Biochemist: Which surface of the target does this nanobody cover? The target is a bacterial DNA polymerase beta domain protein region.

Target: MNLPELTPAQKRLVEELCRRHFVRRLALFGSFARGEGREGSDVDLLVSFLEDREPGLLGLMALQEDLGEAFGRTVDLHTPEDLSRFFRDRVVREAVDLLGLVLR

Starting nanobody: QVQLQESGGGLVQAGGSLRLSCAASGRTDNIRVMAWFRQTPGKEREFVAAILLRRGRILYADSVKGRLTISRGNAKNTVSLQMNVLKPDDTAVYYCAAHDVEGGQVDDYWGQGTQVTVSS

The two are predicted to dock like this:
Amino acid sequence: MNLPELTPAQKRLVEELCRRHFVRRLALFGSFARGEGREGSDVDLLVSFLEDREPGLLGLMALQEDLGEAFGRTVDLHTPEDLSRFFRDRVVREAVDLLGLVLR
Amino acid sequence: QVQLQESGGGLVQAGGSLRLSCAASGRTDNIRVMAWFRQTPGKEREFVAAILLRRGRILYADSVKGRLTISRGNAKNTVSLQMNVLKPDDTAVYYCAAHDVEGGQVDDYWGQGTQVTVSS
């Protein structure tokens, strides 16, 4: 199954979280990006941040929790550096930007 | 803005237990994560455990799962680390850390650390 479309309220919340956390890009990958998700599947998200604003581990945990609340599902948040070189190329090809917001 | 004070470290024999505590003070209303890290000389700091304070989700490093338990303390903005079946490899300085969403910085707040020494 595909990821259910976010409501306007959910989209606004995600946008606010991205601005507050200095997110440059937020993209969907994994099973939901391929249309292979299940009702209980986690949402795999790829995140990048503005230059010199990448948070530490705790900041990523907090953002992951907040995004999970906004999606109403468990979110697994990843940076490009977290991905192996094998998976990185595939993830880049299949990732779908969730929002058109790019912060400079 | 946030000060962290660890306590409870010390010397213990292998197989023993210790309970560490960390209290946050200052502007604590927006703390979202409290966590424990540890560091041995010559190595990078290692994540141990975290609690996400809004919903209470708990995360552990694989190396400590089942032996170390993070929990909220009775006092507001206090977390504890119960350490059971301690091994010499658990010898380290244990640091409390906190993430404050309103702080706006990439760096977290850190305590001064408390030494845990596990003798064989």
């Amino acid at each position: 199954m595909n990821l259910p479309e976010l409501t306007p309220a959910q989209k606004r919340l995600v946008e606010e979280l991205c601005r507050r956390h200095f997110v440059r890009r937020l993209a969907l990958f994994g099973s939901f990006a391929r249309g292979e998700g299940r009702e209980g599947s986690d949402v795999d998200l790829l995140v990048s941040f503005l230059e010199d604003r990448e948070p530490g581990l705790l900041g990523l945990m907090a953002l992951q929790e907040d995004l999970g609340e906004a999606f109403g599902r468990t979110v697994d948040l990843h940076t490009p550096e977290d991905l192996s070189r094998f998976f990185r190329d595939r993830v880049v090809r299949e990732a779908v930007d969730l929002l058109g917001l790019v912060l400079r | 803005q946030v000060q962290l004070q660890e306590s409870g470290g010390g010397l213990v024999q292998a197989g023993g237990s210790l309970r560490l505590s960390c209290a946050a003070s200052g502007r604590t209303d927006n703390i979202r994560v409290m966590a424990w890290f540890r560091q041995t000389p010559g190595k990078e700091r290692e994540f141990v455990a975290a609690i996400l304070l809004r919903r209470g989700r708990i995360l552990y490093a694989d190396s400590v799962k089942g032996r170390l338990t993070i929990s909220r303390g009775n006092a507001k903005n206090t977390v504890s680390l119960q350490m059971n079946v301690l091994k010499p490899d658990d010898t380290a300085v244990y640091y409390c850390a906190a993430h404050d969403v309103e702080g706006g910085q990439v760096d977290d707040y850190w305590g001064q650390g408390t030494q845990v020494t596990v003798s064989s």

Structural biologist: Mainly a helix, hydrophobic at L57, L58, M61 and A62, and acidic at E65, D66 and E69. The complexes are modeled, so structures and binding outcomes alike are predictions rather than measurements. Numbering is sequential, not an antibody scheme.

Biochemist: Each step alters the incumbent, the best binder so far. What does V33I+G104D+D107S do?

Structural biologist: V33 in CDR1 rests on target L58 and A62. In CDR3, G104's backbone hydrogen-bonds to target R53, and D107 has no regular partner. The score is essentially unchanged, so the starting design stays. I33 adds target M61, but D104 loses the hydrogen bond; gains and losses may cancel.

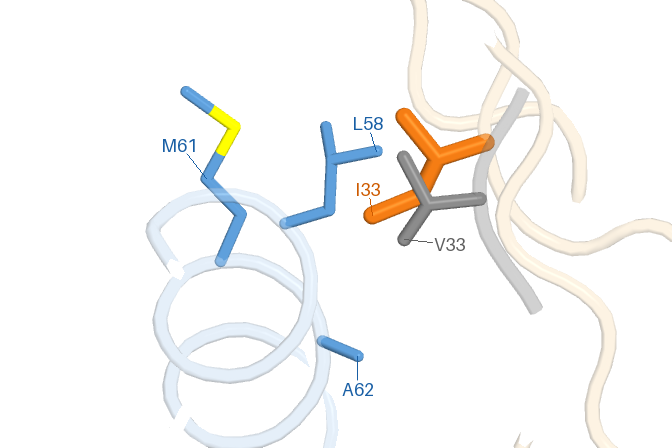
V33I beside target L58, M61 and A62, with the old side chain gray, the new orange and target residues blue. Here and below, any dashes link polar atoms that lie close in one sampled model; the text goes by what most predictions agree on, which may be fewer bonds.

Biochemist: What about R55H?

Structural biologist: R55 in CDR2 lies against target E65 and E69, forming a salt bridge with E69. Histidine is superior by the score and enters the incumbent. It hydrogen-bonds to E69 instead, suggesting that a shorter polar side chain suits this spot.

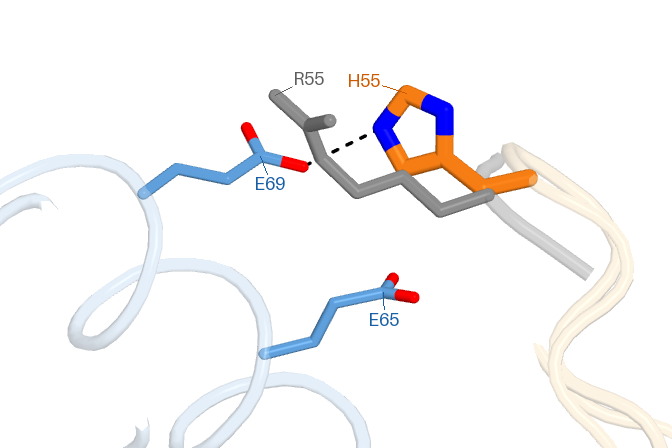
R55H with target E65 and E69.

Biochemist: And R32G+L52R+D108K?

Structural biologist: R32 in CDR1 touches target A62 and pairs with E65 and D66. L52 in CDR2 covers target M61 and E65, while D108 meets target L58. The variant is far inferior by the score, with no reliable placement. Lost salt bridges or a buried charge could be responsible.

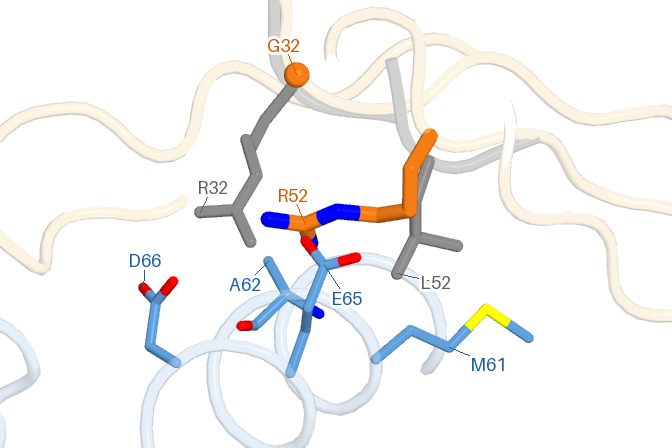
L52R and R32G overlaid on the earlier pose, with target M61, A62, E65 and D66.

Biochemist: How does H55R+H99Y+V106I fare?

Structural biologist: H55 bonds to target E69; in CDR3, H99 contacts target L58 and G59, and V106 target R53. By the score, this is inferior. R55 regains its salt bridge, Y99 adds target A62, I106 moves to target P55, and binder D108 leaves target L58. Undoing the favorable change at 55 probably contributes.

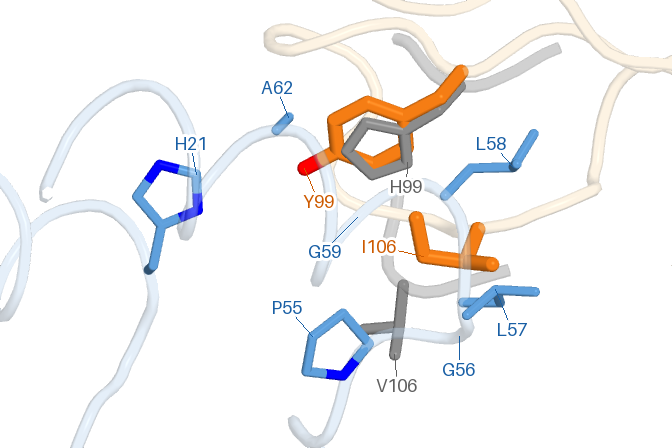
H99Y and V106I with target H21, P55, G56, L57, L58, G59 and A62.

Biochemist: What happens with H55S+D100V+E102I?

Structural biologist: H55 has its bond to target E69, while D100 and E102 in CDR3 lack lasting contacts. The result is superior by the score, and all three carry forward. S55 nestles against target E65, hydrogen-bonding through backbone and side chain. Binder R57 now engages target V75 and D76, and V33 trades target L58 for M61. Serine may let CDR2 settle closer, though removing two negative charges could also help against an acidic surface.

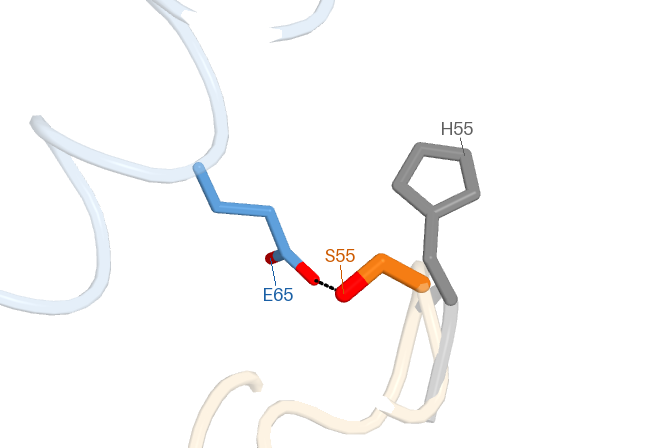
H55S beside target E65, with the old binder overlaid on the new pose.

Biochemist: And N30G+V33A+L52F?

Structural biologist: N30 in CDR1 has no regular partner, V33 touches target M61, and L52 touches M61 and E65. This step is far inferior by the score and yields no trustworthy pose. Shrinking one neighbor of M61 while enlarging another may spoil the fit.

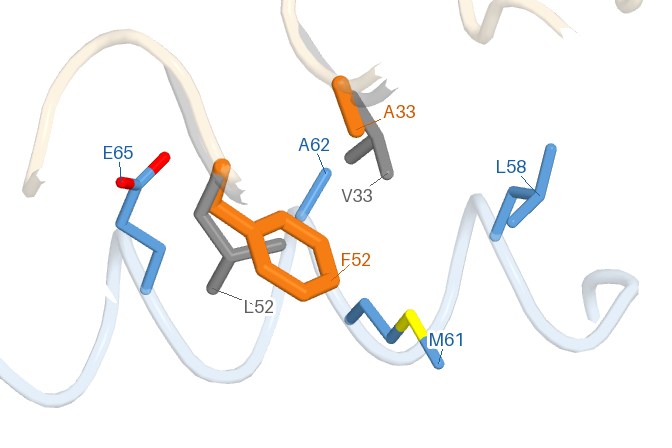
L52F and V33A overlaid on the earlier pose, with target L58, M61, A62 and E65.

Biochemist: What about the binder's I58L+Q105I+V106P?

Structural biologist: I58 is in CDR2, the others in CDR3, and none consistently touches the target. Superior by the score, the variant becomes the incumbent. The new residues also lack steady contacts, but binder V33, R54 and R57 gain packing against target A62, E65 and T74, respectively. An indirect effect on loop shape is plausible, with no single substitution to credit.

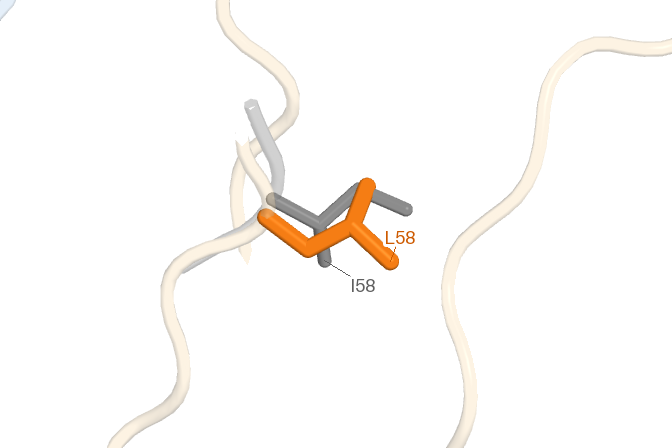
Binder I58L, with no target residue near enough to draw.

Biochemist: What does R32Q do?

Structural biologist: R32 lies on target A62, hydrogen-bonds to its backbone, and forms salt bridges with E65 and D66. Glutamine proves inferior by the score. It keeps the A62 contacts and hydrogen-bonds to D66, so the missing charge is the likely cost.

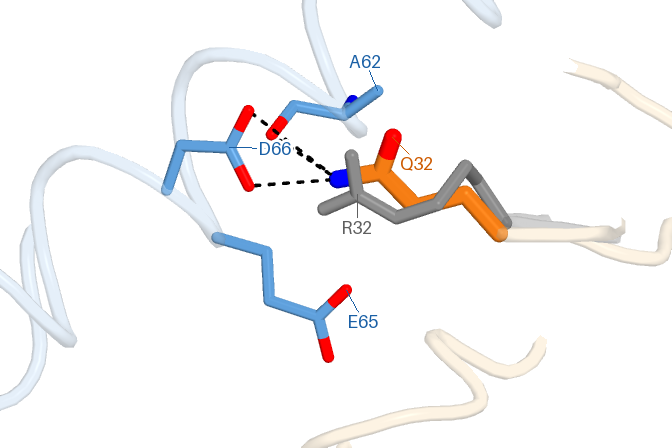
R32Q with target A62, E65 and D66.

Biochemist: And D107S alone?

Structural biologist: D107 makes no persistent target contact. The variant is about level by the score, and the incumbent stays. Serine finds no partner either, which may explain the indifference.

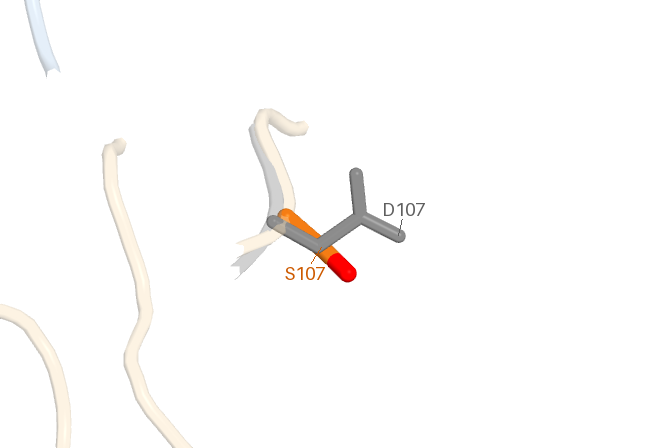
D107S, with no target residue near enough to draw.

Biochemist: How about R57E?

Structural biologist: R57 in CDR2 reaches a target strand, touching adjacent T74, bonding to V75's backbone and pairing with D76. The substitution is inferior by the score. Glutamate loses these contacts and only grazes target Q64, presumably repelled by D76.

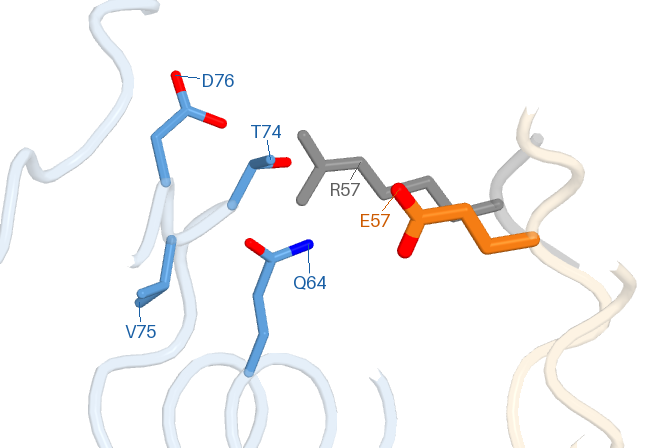
R57E with target Q64, T74, V75 and D76.

Biochemist: What comes of A35K+A98Y+H99Q?

Structural biologist: A35 in CDR1 and A98 in CDR3 just brush target L58, while H99 rests on L58 and G59. By the score the combination is far inferior, and its placement is uncertain. Large side chains replacing both alanines may crowd the target's leucine.

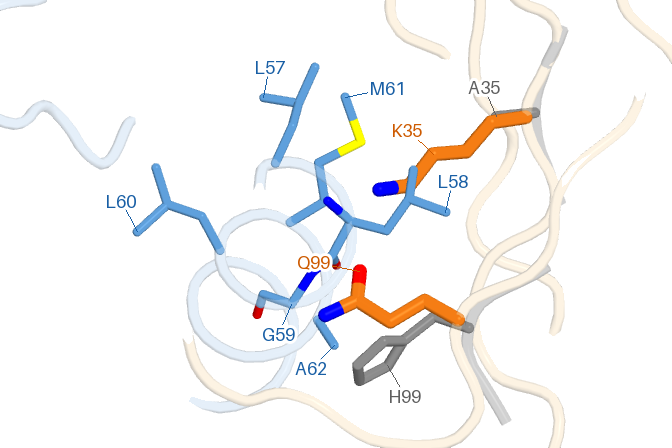
H99Q and A35K overlaid on the earlier pose, with target L57 through A62.

Biochemist: And R32H+R54Y+R57T?

Structural biologist: All three arginines form salt bridges: R32 with target E65 and D66, R54 in CDR2 with D66 and E69, and R57 with D76. Their replacement is far inferior by the score. The binder shifts, H32 loses steady contact, Y54 hydrogen-bonds to target D66, and T57 touches E65. These contacts apparently cannot replace the charge pairing.

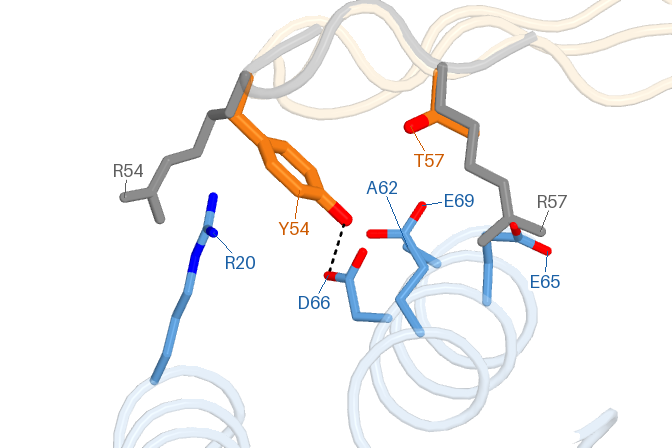
R54Y and R57T with target R20, A62, E65, D66 and E69, the old binder overlaid on the new pose.

Biochemist: What about R32N?

Structural biologist: R32 spans target A62, E65 and D66. Asparagine comes out far inferior by the score. It only skims A62 and E65, probably because it lacks both arginine's charge and glutamine's reach.

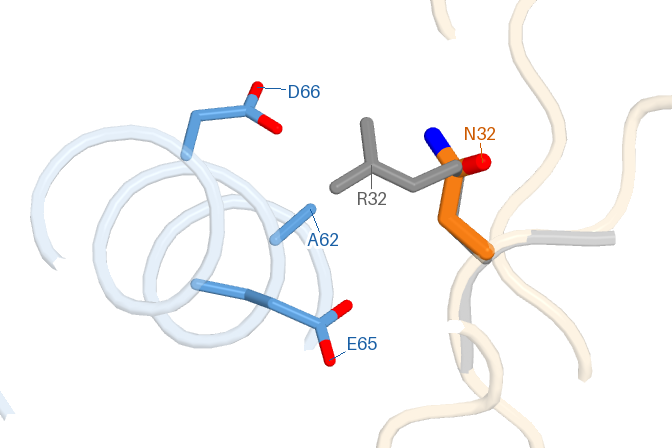
R32N with target A62, E65 and D66.

Biochemist: How does R32Q+V33A+H99F do?

Structural biologist: R32 holds target A62, E65 and D66, V33 meets M61 and A62, and H99 covers L58 and G59. This design is far inferior by the score. It sits differently, with F99 against target A9, Q10 and L13, while Q32 and A33 make only glancing contacts. Weakening neighboring anchors together may cost it the original site.

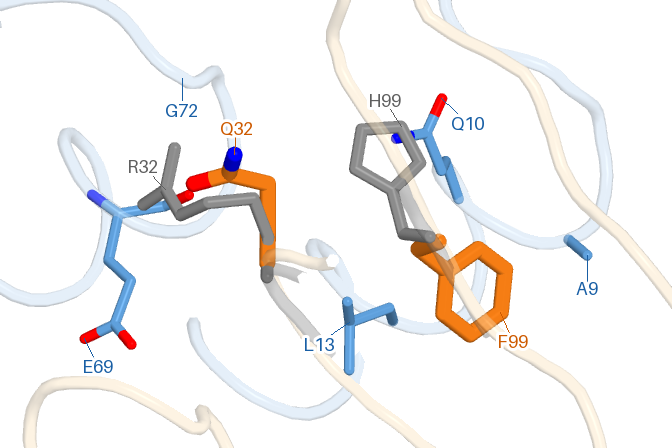
H99F and R32Q with target A9, Q10, L13, E69 and G72, the old binder overlaid on the new pose.

Biochemist: And R32Y?

Structural biologist: The arginine again starts out contacting target A62, E65 and D66. With tyrosine, the binder is far inferior by the score. The new residue scarcely meets A62 and D66, suggesting that bulk cannot stand in for a flexible, positive side chain.

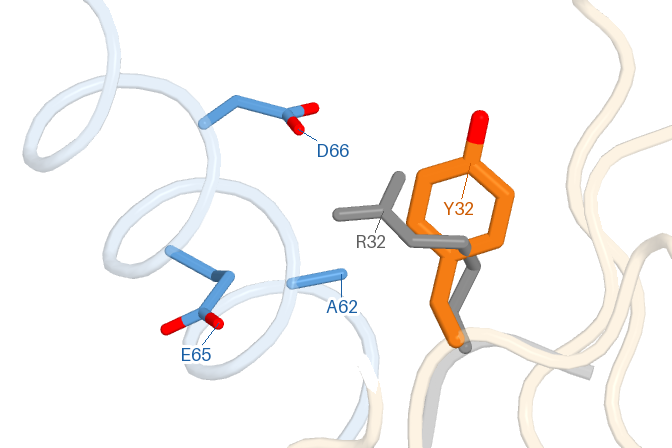
R32Y with target A62, E65 and D66.

Biochemist: What does L52R do alone?

Structural biologist: L52 sits against target M61 and E65. The change is far inferior by the score, and no dependable pose emerges. Despite the nearby acids, arginine is probably too long and polar for this snug position. That could also account for much of the loss with R32G+L52R+D108K.

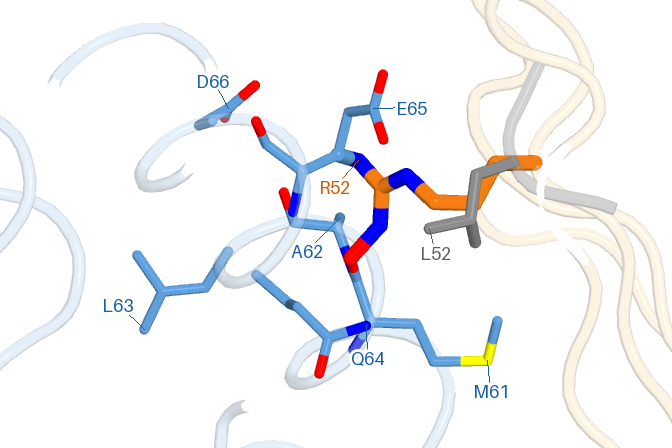
L52R with target M61 through D66.

Biochemist: And H99Y alone?

Structural biologist: H99 lies over target L58 and G59. The score hardly moves, and the incumbent is retained. Tyrosine keeps both contacts and adds target A62, while binder D108 loses target L58, perhaps an even trade. This suggests that the loss with H55R+H99Y+V106I comes mainly from its other substitutions.

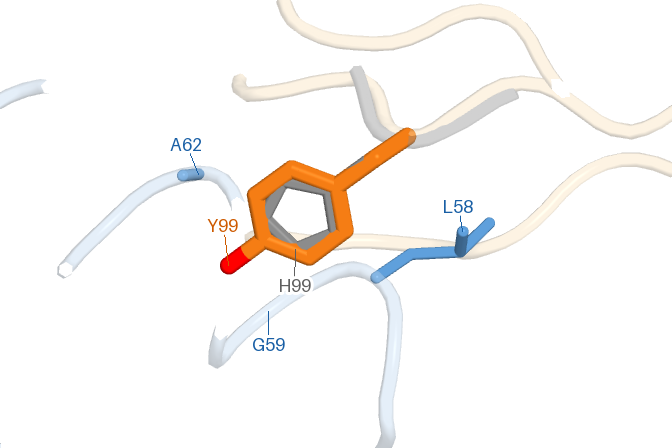
H99Y with target L58, G59 and A62.

Biochemist: Which design is best overall?

Structural biologist: The one carrying R55S+I58L+D100V+E102I+Q105I+V106P. It is far superior to the start by the score, and its interface is confidently predicted.

Final nanobody: QVQLQESGGGLVQAGGSLRLSCAASGRTDNIRVMAWFRQTPGKEREFVAAILLRSGRLLYADSVKGRLTISRGNAKNTVSLQMNVLKPDDTAVYYCAAHVVIGGIPDDYWGQGTQVTVSS

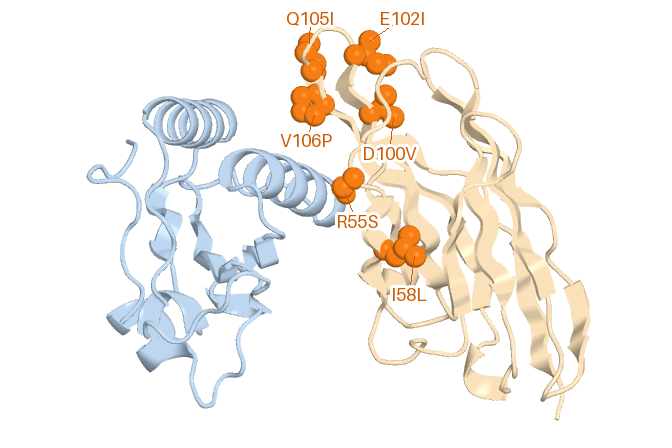
The final complex, with the target pale blue, the binder pale orange and side chains differing from the start as orange spheres.

Biochemist: So what does this target want from a binder?

Structural biologist: The predictions favor a close hydrophobic fit bordered by well-placed positive charges. Binder V33, A50, L52, L59 and framework F37 and F47 cover the target's L57, L58, M61 and A62. Histidine or tyrosine serves at binder position 99, over target L58 and G59.

For the target's acids, they favor arginine at binder 32, facing E65 and D66, and at 57, facing D76. Binder R54 pairs with D66 and E69, although no step isolates its contribution. Position 55 appears to prefer a smaller polar residue, even at the cost of a salt bridge.

They disfavor glutamine, asparagine or tyrosine at binder 32, glutamate at 57 and arginine at 52. Combined substitutions also caution, less conclusively, against shrinking 33 or adding bulk at 35, 52 and 98.